User: Here are the starting sequences, each numbered from its first residue.

The target, a calcium-binding protein from an unclassified Acinetobacter, possibly just one domain: MSTEFRSFIHNNDTHGANDTIFAGSGNDLIAAGAGNDQIHAGAGNDLISSGLGVDTVIYEVLDDTDATAGHDADIWIDFNLGHQNEGTSLADFDVIKFGEKFFDGLFDVNQTDIEKFIQIEADENNHVVLKVDRDGDGEKFTSTALLVLESQQGLTLQQLLDLHQIIIA

The minibinder, 63 residues long: SRKIYKLDFEKENLSEAEKEVKEKFEKFMEVYQKNRGGNSKKVREILRELEEVVDEILEKMQQ

The two are predicted to dock like this:
Amino acid sequence: MSTEFRSFIHNNDTHGANDTIFAGSGNDLIAAGAGNDQIHAGAGNDLISSGLGVDTVIYEVLDDTDATAGHDADIWIDFNLGHQNEGTSLADFDVIKFGEKFFDGLFDVNQTDIEKFIQIEADENNHVVLKVDRDGDGEKFTSTALLVLESQQGLTLQQLLDLHQIIIA
Amino acid sequence: SRKIYKLDFEKENLSEAEKEVKEKFEKFMEVYQKNRGGNSKKVREILRELEEVVDEILEKMQQ
């Protein structure tokens, strides 16, 4: 038991204000609680519980030389789809946001080639794995796991795009 | 109030509140590892319990 672990908690905010969480480096449990939160999980293999509300996990470039831009791989335990209604409202949907430089400026949201940059796969437990290739069909990076959506099965990239639950700035 | 609380579980001299968070975190990890499947009611229930304990910590820090 020598691995440092941190819990990252924000105060519950019933006033509708959005909170921003920066977890930093290390393998962290992020428990954002209620509210519409913006979560920068940072480096390391993080476990994310976004809680109730419309929550956004944000991937900025932390390390420009790395296939995950310095984030390694994370697990999002309770990601909600906008049409998911078992125990959640339709207003409680979550977002994955990529910063403007994450795909080396090569991505244009109106292009038909988004599948060169973002792929969806199922893992051995049928959890949804979001993979990224930061330069698409370039040779600098390869498709690499970034985020597991453990609450989801059978999800496609097109479904996330249609629901506006992936945002590329 | 809106600052992110980070708890180093390996630090010396954990407060009573910090020990309670550590205990709930360890229970959460045990339940989570047994029930990994994303949509487990047991995982959601223990998650809510952990969040409640941590919310109490944040309230105490504001005093």
């Amino acid at each position: 038991m020598s691995t440092e672990f941190r819990s990252f908690i924000h105060n519950n905010d019933t006033h509708g204000a959005n909170d921003t969480i920066f977890a930093g480096s290390g393998n962290d449990l992020i428990a954002a609680g209620a509210g519409n939160d913006q979560i920068h999980a940072g480096a390391g293999n993080d476990l994310i519980s976004s809680g109730l509300g419309v929550d956004t996990v944000i991937y900025e470039v932390l390390d420009d030389t790395d296939a995950t831009a310095g984030h390694d791989a994370d697990i999002w335990i309770d990601f909600n789809l906008g049409h998911q209604n078992e125990g959640t409202s339709l207003a409680d949907f979550d977002v994955i946001k990529f910063g403007e430089k994450f795909f080396d400026g090569l991505f244009d949201v109106n292009q038909t080639d988004i599948e060169k940059f973002i792929q969806i796969e199922a893992d051995e437990n049928n959890h949804v794995v979001l993979k990224v290739d930061r330069d698409g069909d370039g040779e600098k990076f390869t498709s690499t796991a970034l985020l597991v959506l453990e609450s989801q099965q059978g999800l496609t990239l097109q479904q996330l795009l249609d629901l506006h639950q992936i945002i590329i700035a | 109030s809106r600052k992110i609380y980070k708890l180093d579980f390996e630090k010396e001299n954990l407060s009573e509140a910090e020990k309670e968070v550590k205990e709930k975190f360890e229970k959460f990890m045990e339940v989570y590892q047994k029930n990994r499947g994303g949509n487990s009611k047991k995982v959601r229930e223990i998650l809510r319990e952990l969040e409640e304990v941590v919310d109490e910590i944040l309230e105490k820090m504001q005093q």

Where do they meet?

Expert: The binder's strand lies along the target stretch around R6 and F8. Its first helix sets F25, F28 and Y32 against a hydrophobic surface formed by target F5, L29, L47 and I77, and its R36 forms a salt bridge with target E150. All structures and outcomes here come from a structure prediction model, with no binding measured by experiment. Each trial is compared with the template, the best design so far, and its changes carry forward only if it ranks better.

User: The first trial changes D to E at position 8, F to W at position 28 and E to L at position 51. Binder D8 has no steady contact, F28 rests on target L29 and L47, and E51 grazes target A31 and S49. What happens?

Expert: It ranks about the same. W28 trades target L29 for I77, L51 meets target F8, H10 and A31, and E8 only brushes the target. The added contacts bring no net gain.

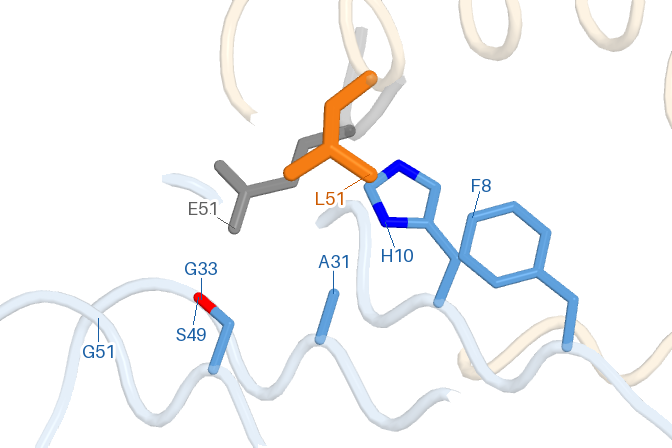
E to L at position 51 near target F8, H10 and A31, with the old side chain gray, the new orange and target residues blue. Each close-up shows one of several predicted models, with close polar atoms joined by dashes; the description keeps to bonds found in a majority of the models.

User: What about I to L at position 4, a strand residue touching target F8?

Expert: Predicted affinity holds steady. L4 touches target N11 and I21 instead, so either hydrophobic isomer seems acceptable.

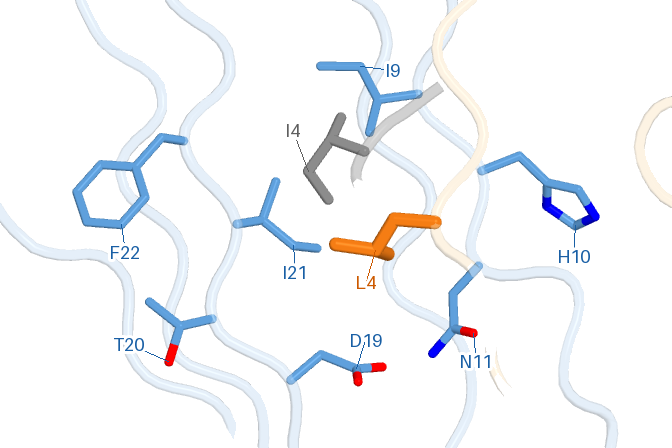
I to L at position 4, with target N11 and I21.

User: And F to L at position 9, in the loop after the strand, where the ring touches target F5?

Expert: This design ranks better and becomes the template. L9 contacts target F5, R6, S7 and F8 and forms a backbone hydrogen bond with R6, while binder E10 gains a salt bridge to that arginine. The smaller side chain probably lets the two backbones draw together.

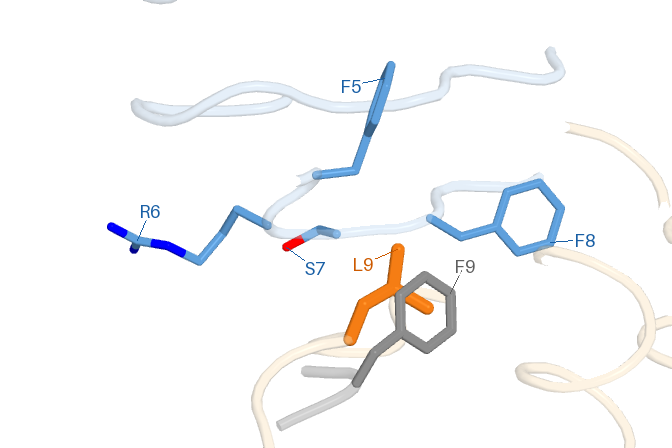
F to L at position 9, with target F5, R6, S7 and F8.

User: How about Y to E at position 5, whose backbone hydrogen-bonds with that of target H10?

Expert: Predicted affinity decreases. The backbone bond survives, but binder L9 loses its packing with target F5, R6 and S7. Glutamate favors strands less than tyrosine does, which may loosen the pairing farther along.

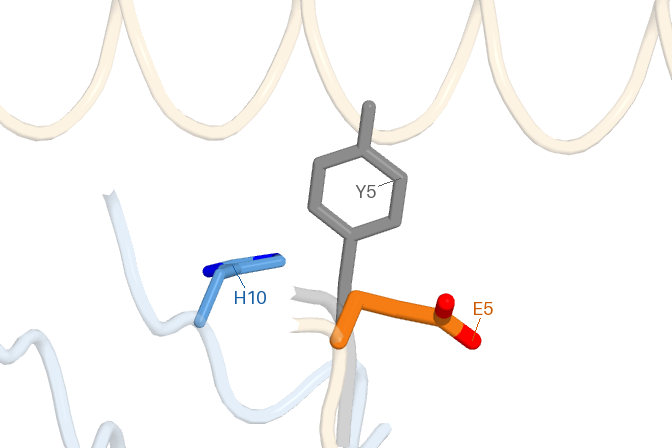
Y to E at position 5, with target H10.

User: Next is E to L at position 10. This loop glutamate has its salt bridge with target R6 but also sits near target E4.

Expert: The binder is more likely to bind, by the model, and this is the new template. L10 lies against both target E4 and R6. Removing the repulsion and adding nonpolar contact apparently outweighs the lost bridge.

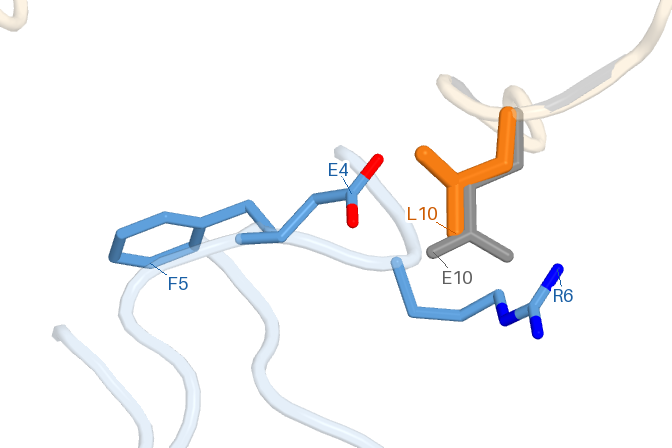
E to L at position 10, with target E4, F5 and R6.

User: Suppose we change R to E at position 2, R to K at position 36 and E to D at position 51? The arginines form salt bridges with target D19 and E150 respectively, and E51 lies against target H10 and A31.

Expert: It ranks far worse. E2 finds no steady partner, K36 only skims target H127, and D51 hydrogen-bonds to target H10 but leaves A31. Losing both bridges is a plausible cause, though the three effects cannot be separated.

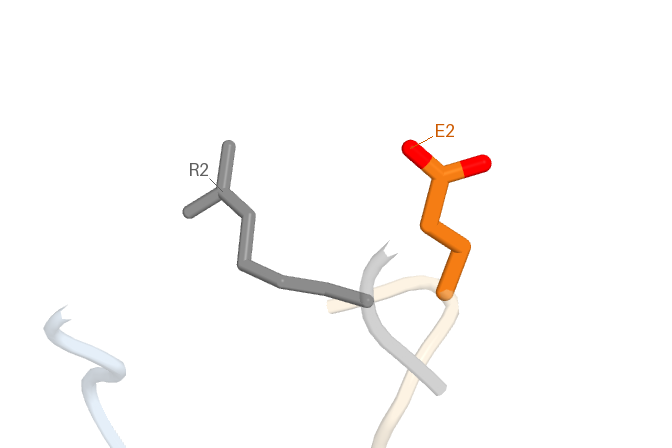
R to E at position 2, with the old binder laid onto the new pose and no target residue close enough to draw.

User: What of S to E at position 1, L to A at position 9 and Y to L at position 32? Binder S1 grazes target D13, and L9 spans target F5 to F8. Y32 touches target L47, I77 and E150, hydrogen-bonding to the last.

Expert: Predicted affinity decreases sharply, and the model cannot place the binder reliably. Shrinking two well-connected side chains may remove too much support, but there are no dependable contacts to check.

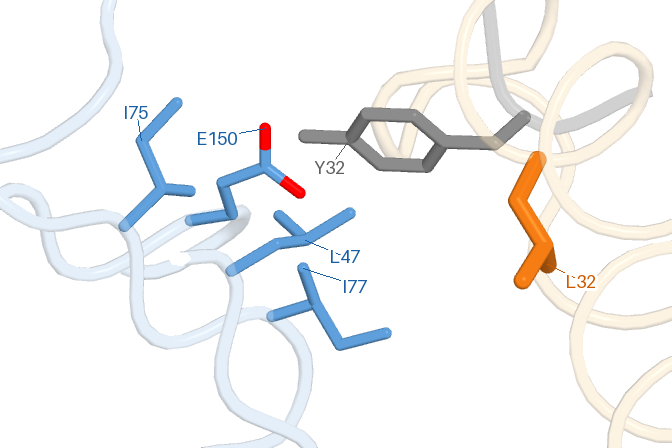
Y to L at position 32, laid onto the earlier pose, with target L47, I75, I77 and E150.

User: Now take Y to W at position 5, Y to I at position 32 and G to R at position 37. The tyrosines have the contacts already described, and G37 skims target H127 and E150.

Expert: This one is far less likely to bind, by the model. W5 keeps the backbone bond and touches target F8, and R37 hydrogen-bonds to target N125. But I32 has no steady contact, and binder F28 loses target L29 and L47. Isoleucine may be too short to anchor this helix, although the other changes could contribute.

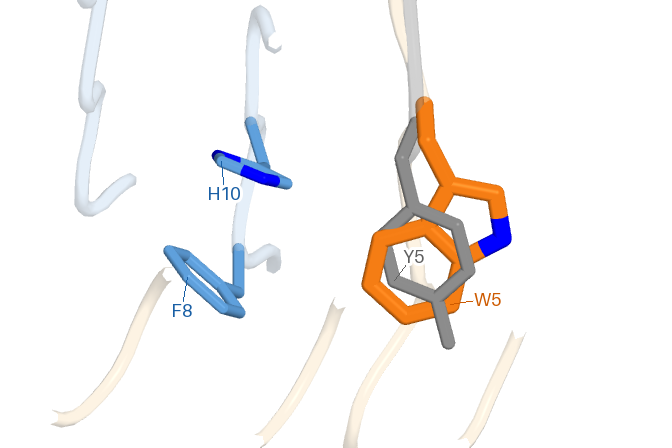
Y to W at position 5, with target F8 and H10.

User: And S to K at position 1, K to V at position 6 and Y to V at position 32? Binder S1 and Y32 sit as before, while K6 touches target S7 and I9 and hydrogen-bonds to the backbone of target A23.

Expert: The design ranks far worse, with no trustworthy placement. Each replacement of Y32 so far accompanies a large drop, suggesting that its ring and hydroxyl matter, but none tests it alone.

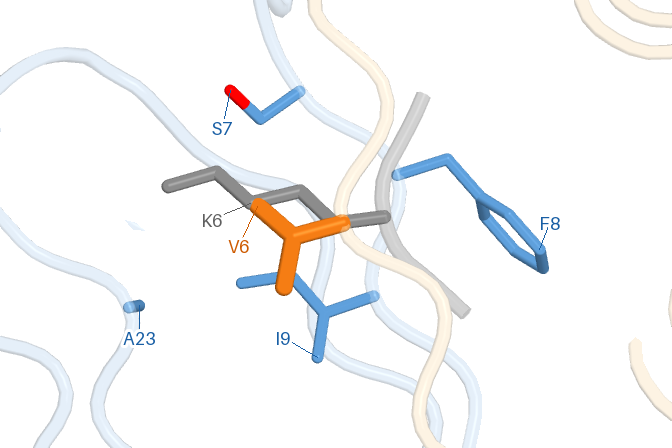
K to V at position 6, with target S7, I9 and A23.

User: Consider R to P at position 2, K to H at position 3 and V to A at position 54. Binder R2 contacts target D13 and bridges to D19, K3 pairs backbones with target N12, and V54, on the second helix, touches target F8 and H10.

Expert: Predicted affinity increases, and all three changes enter the template. P2 has no steady contact, H3 and A54 keep their predecessors' partners, and binder Y5 now reaches target F8. A smaller residue at 54 might allow a closer fit, but no single change can take the credit. The bridge to target D19 appears dispensable.

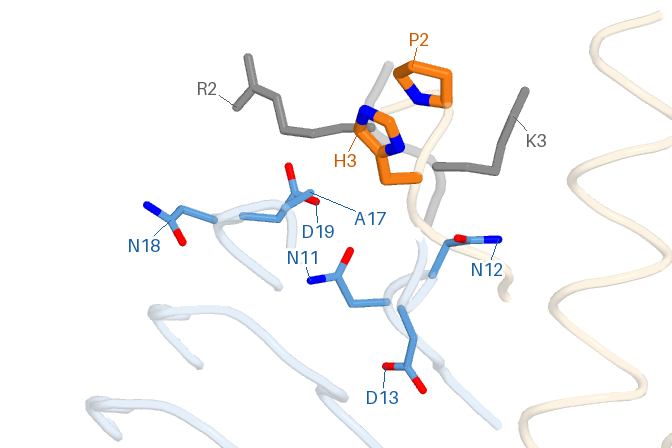
K to H at position 3 and R to P at position 2, with target N12, D13 and D19.

User: What about Y to D at position 5, now that the tyrosine touches target F8 as well as pairing with H10?

Expert: It ranks far worse. D5 holds neither contact, binder L9 and V21 lose target F8, and binder A54 loses target H10. Aspartate is a poor strand former and a poor neighbor for phenylalanine, which probably explains the wider damage.

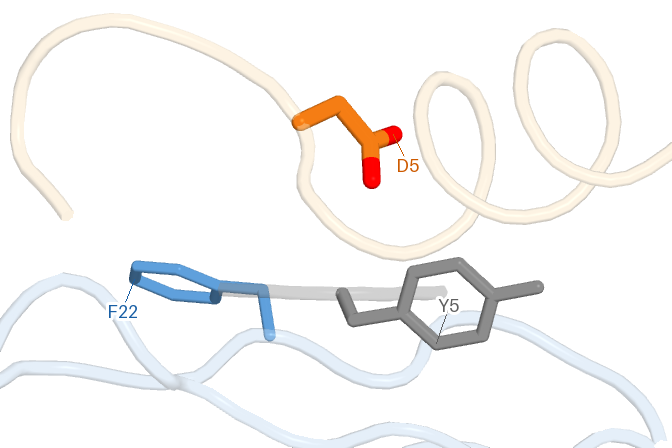
Y to D at position 5, with the old binder laid onto the new pose and target F22 drawn.

User: Then K to R at position 6, S to M at position 40 and E to A at position 59? Binder K6 touches target S7 and I9, S40 has no steady partner, and E59 hydrogen-bonds to target T14.

Expert: Binding is less likely, by the model. The new arginine sits near the like charge of target R6, and M40 and A59 hold nothing steadily. The strand slips: binder H3 pairs with target H10 instead of N12, and binder Y5 and L7 lose their backbone bonds. That slippage may account for the drop.

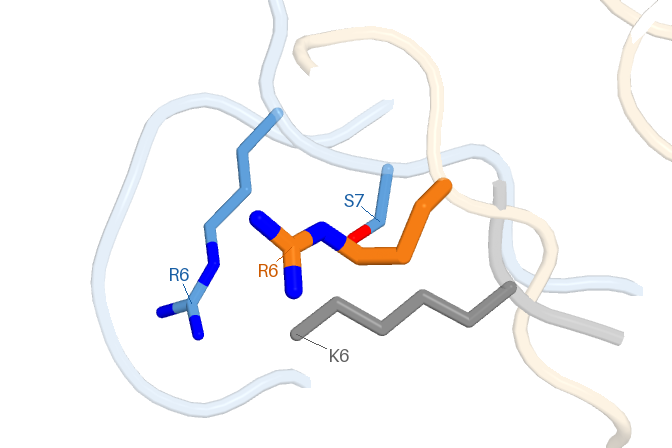
K to R at position 6, with the old binder laid onto the new pose, beside target R6 and S7.

User: How does Y to F at position 5 fare, given the tyrosine's contacts with target F8 and H10?

Expert: Predicted affinity is essentially unchanged. Phenylalanine keeps both contacts, so the hydroxyl seems unnecessary.

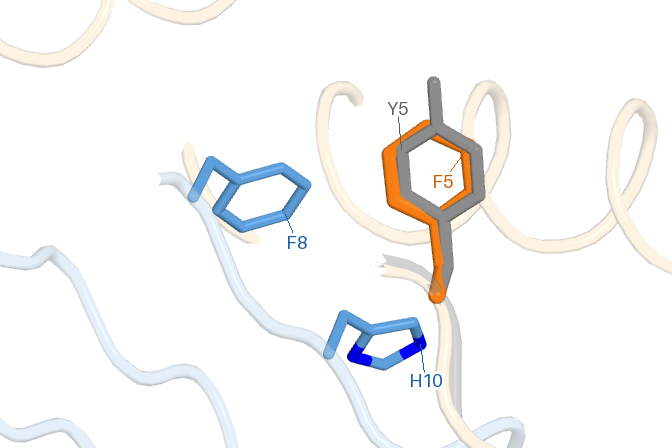
Y to F at position 5, with target F8 and H10.

User: What if Y to F at position 5 comes with K to R at position 6 and D to N at position 8? Binder Y5 and K6 sit as before, and D8 has a salt bridge with target R6.

Expert: It ranks level with the template. Binder F5 keeps the tyrosine's contacts, and N8 gives up the bridge. The new arginine is again near target R6, but here it touches target I9 and hydrogen-bonds to the backbone of target F22 and A23, perhaps offsetting the repulsion.

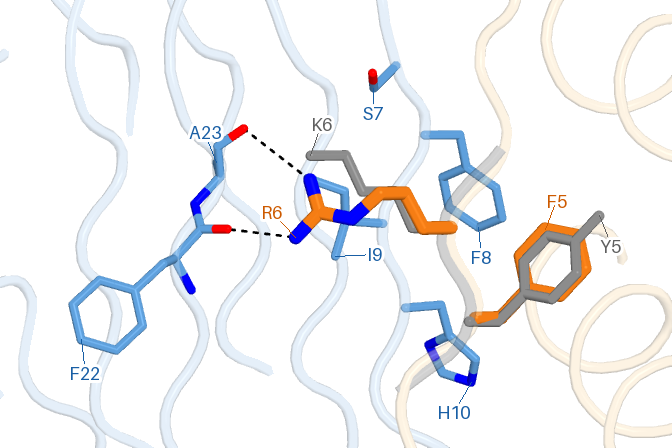
K to R at position 6 and Y to F at position 5, with target F8, I9, H10, F22 and A23.

User: And K to R at position 6 alone, replacing the lysine that lies against target S7 and I9?

Expert: Predicted affinity decreases. The arginine lies against target R6, and the strand slips in the same way, so this change suffices to displace it. Arginine seems to cost something when it misses the target F22 and A23 backbone, though the contacts don't explain why its neighbors alter that.

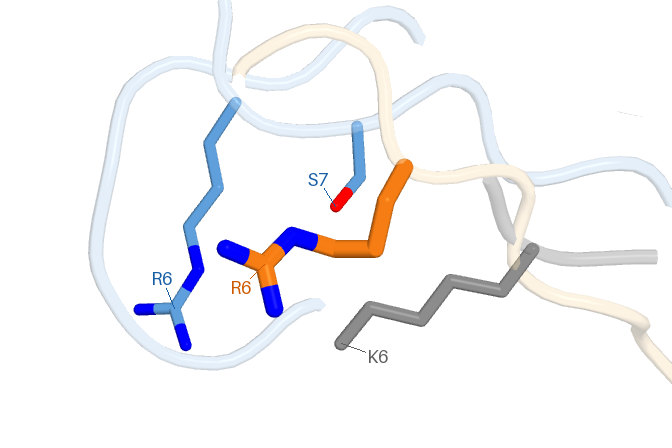
K to R at position 6, with the old binder laid onto the new pose, near target R6 and S7.

User: Next come F to H at position 25, L to F at position 50 and E to D at position 59. Binder F25 rests on target F5 and L29, L50 touches target F8, and E59 bonds to target T14.

Expert: The design is far less likely to bind, by the model. H25 keeps both partners, F50 adds target L29, and D59 only grazes target N12. Binder Y5 loses target F8, and binder L9 loses target F5 and R6. A polar ring on a hydrophobic patch, or crowding from F50, could be responsible.

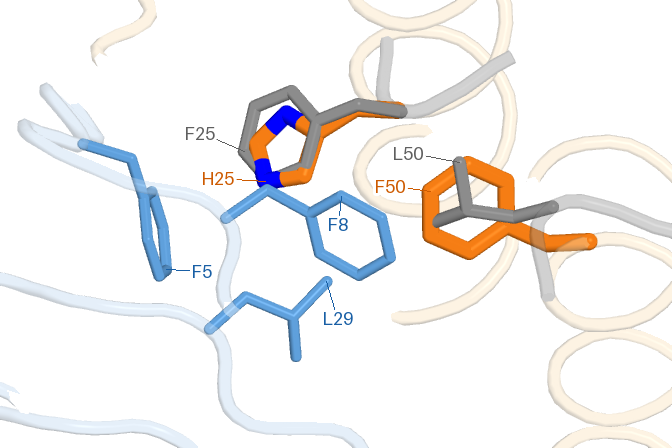
F to H at position 25 and L to F at position 50, with target F5, F8 and L29.

User: What about E to K at position 59, which hydrogen-bonds to target T14?

Expert: The ranking stays about the same. K59 has no steady contact, so that bond probably contributes little.

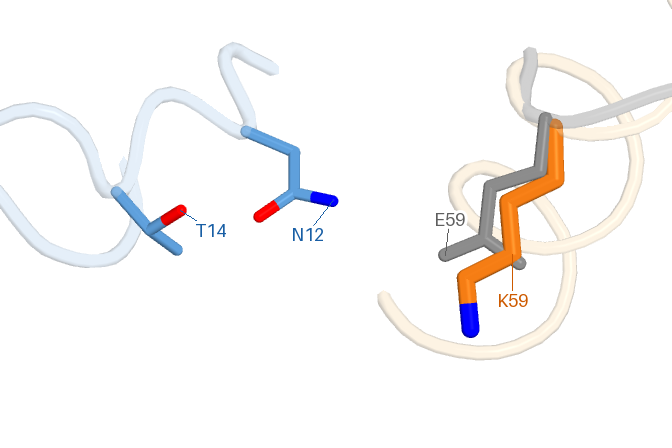
E to K at position 59, with target N12 and T14.

User: And E to K at position 30, a first-helix residue without a steady target contact?

Expert: Predicted affinity hardly moves. K30 finds no partner either, which likely explains why reversing the charge is tolerated.

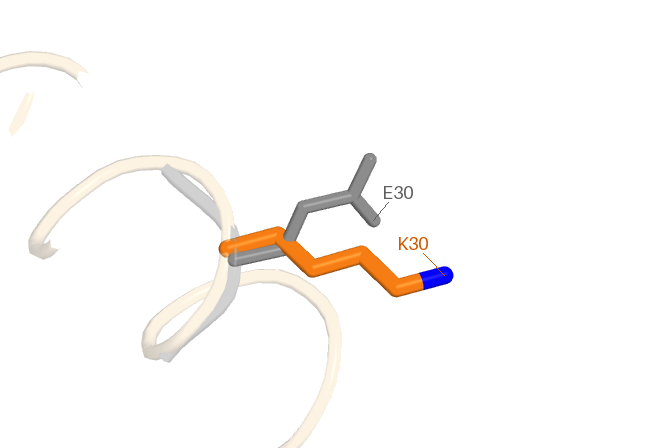
E to K at position 30, with no target residue close enough to draw.

User: What about F to Q at position 25, where the ring rests on target F5 and L29?

Expert: It ranks far worse. Q25 makes only glancing contact with either, despite new contacts near the binder's N terminus. This single change suggests that the patch needs a large nonpolar partner, which also fits the histidine result.

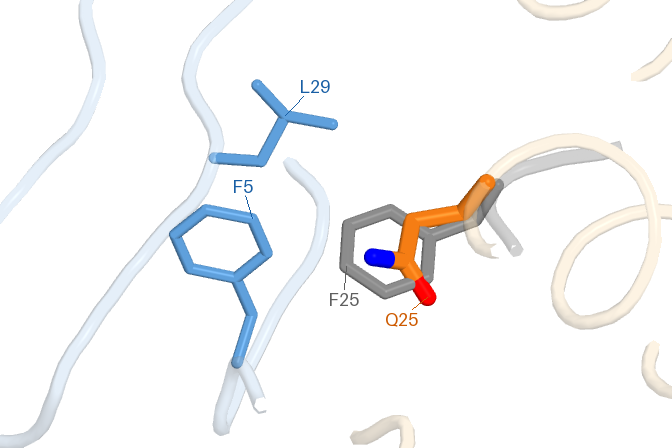
F to Q at position 25, with target F5 and L29.

User: Which design is best overall?

Expert: The template from the tenth trial, carrying P2, H3, L9, L10 and A54. It ranks far better than the start, and its predicted interface is confident.

Its sequence is: SPHIYKLDLLKENLSEAEKEVKEKFEKFMEVYQKNRGGNSKKVREILRELEEVADEILEKMQQ

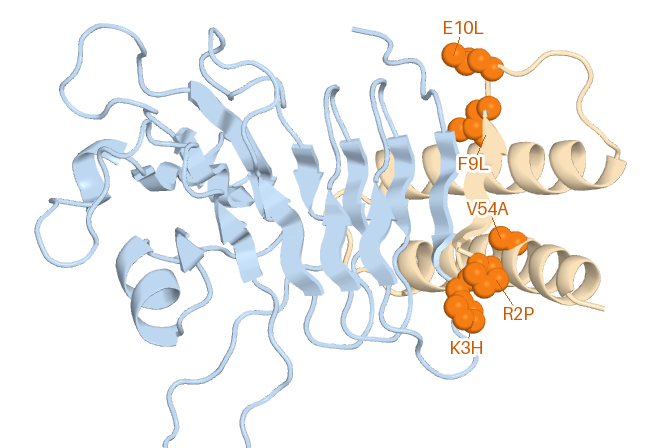
The whole final complex, with the target pale blue, the binder pale orange and side chains that differ from the start as orange spheres.

User: So what does this target want from a binder?

Expert: The predictions favor a strand held in register, with binder positions 3, 5, 7 and 9 pairing with the backbone of target N12, H10, F8 and R6. They favor tyrosine or phenylalanine at binder position 5, lysine over arginine at 6, leucine over phenylalanine at 9, and leucine over glutamate at 10, beside target E4.

On the first helix, they favor phenylalanine at 25 against target F5 and L29, alongside an aromatic at 28. Tyrosine at 32, covering target L47 and I77, and arginine at 36, bridging to target E150, look worth keeping, though neither is tested alone. The second helix helps cover target F8 and H10, where alanine suffices at binder position 54, and positions 30 and 59 tolerate either charge.

The predictions argue against acidic residues at binder position 5, polar ones at 25 and, less certainly, aliphatic ones at 32.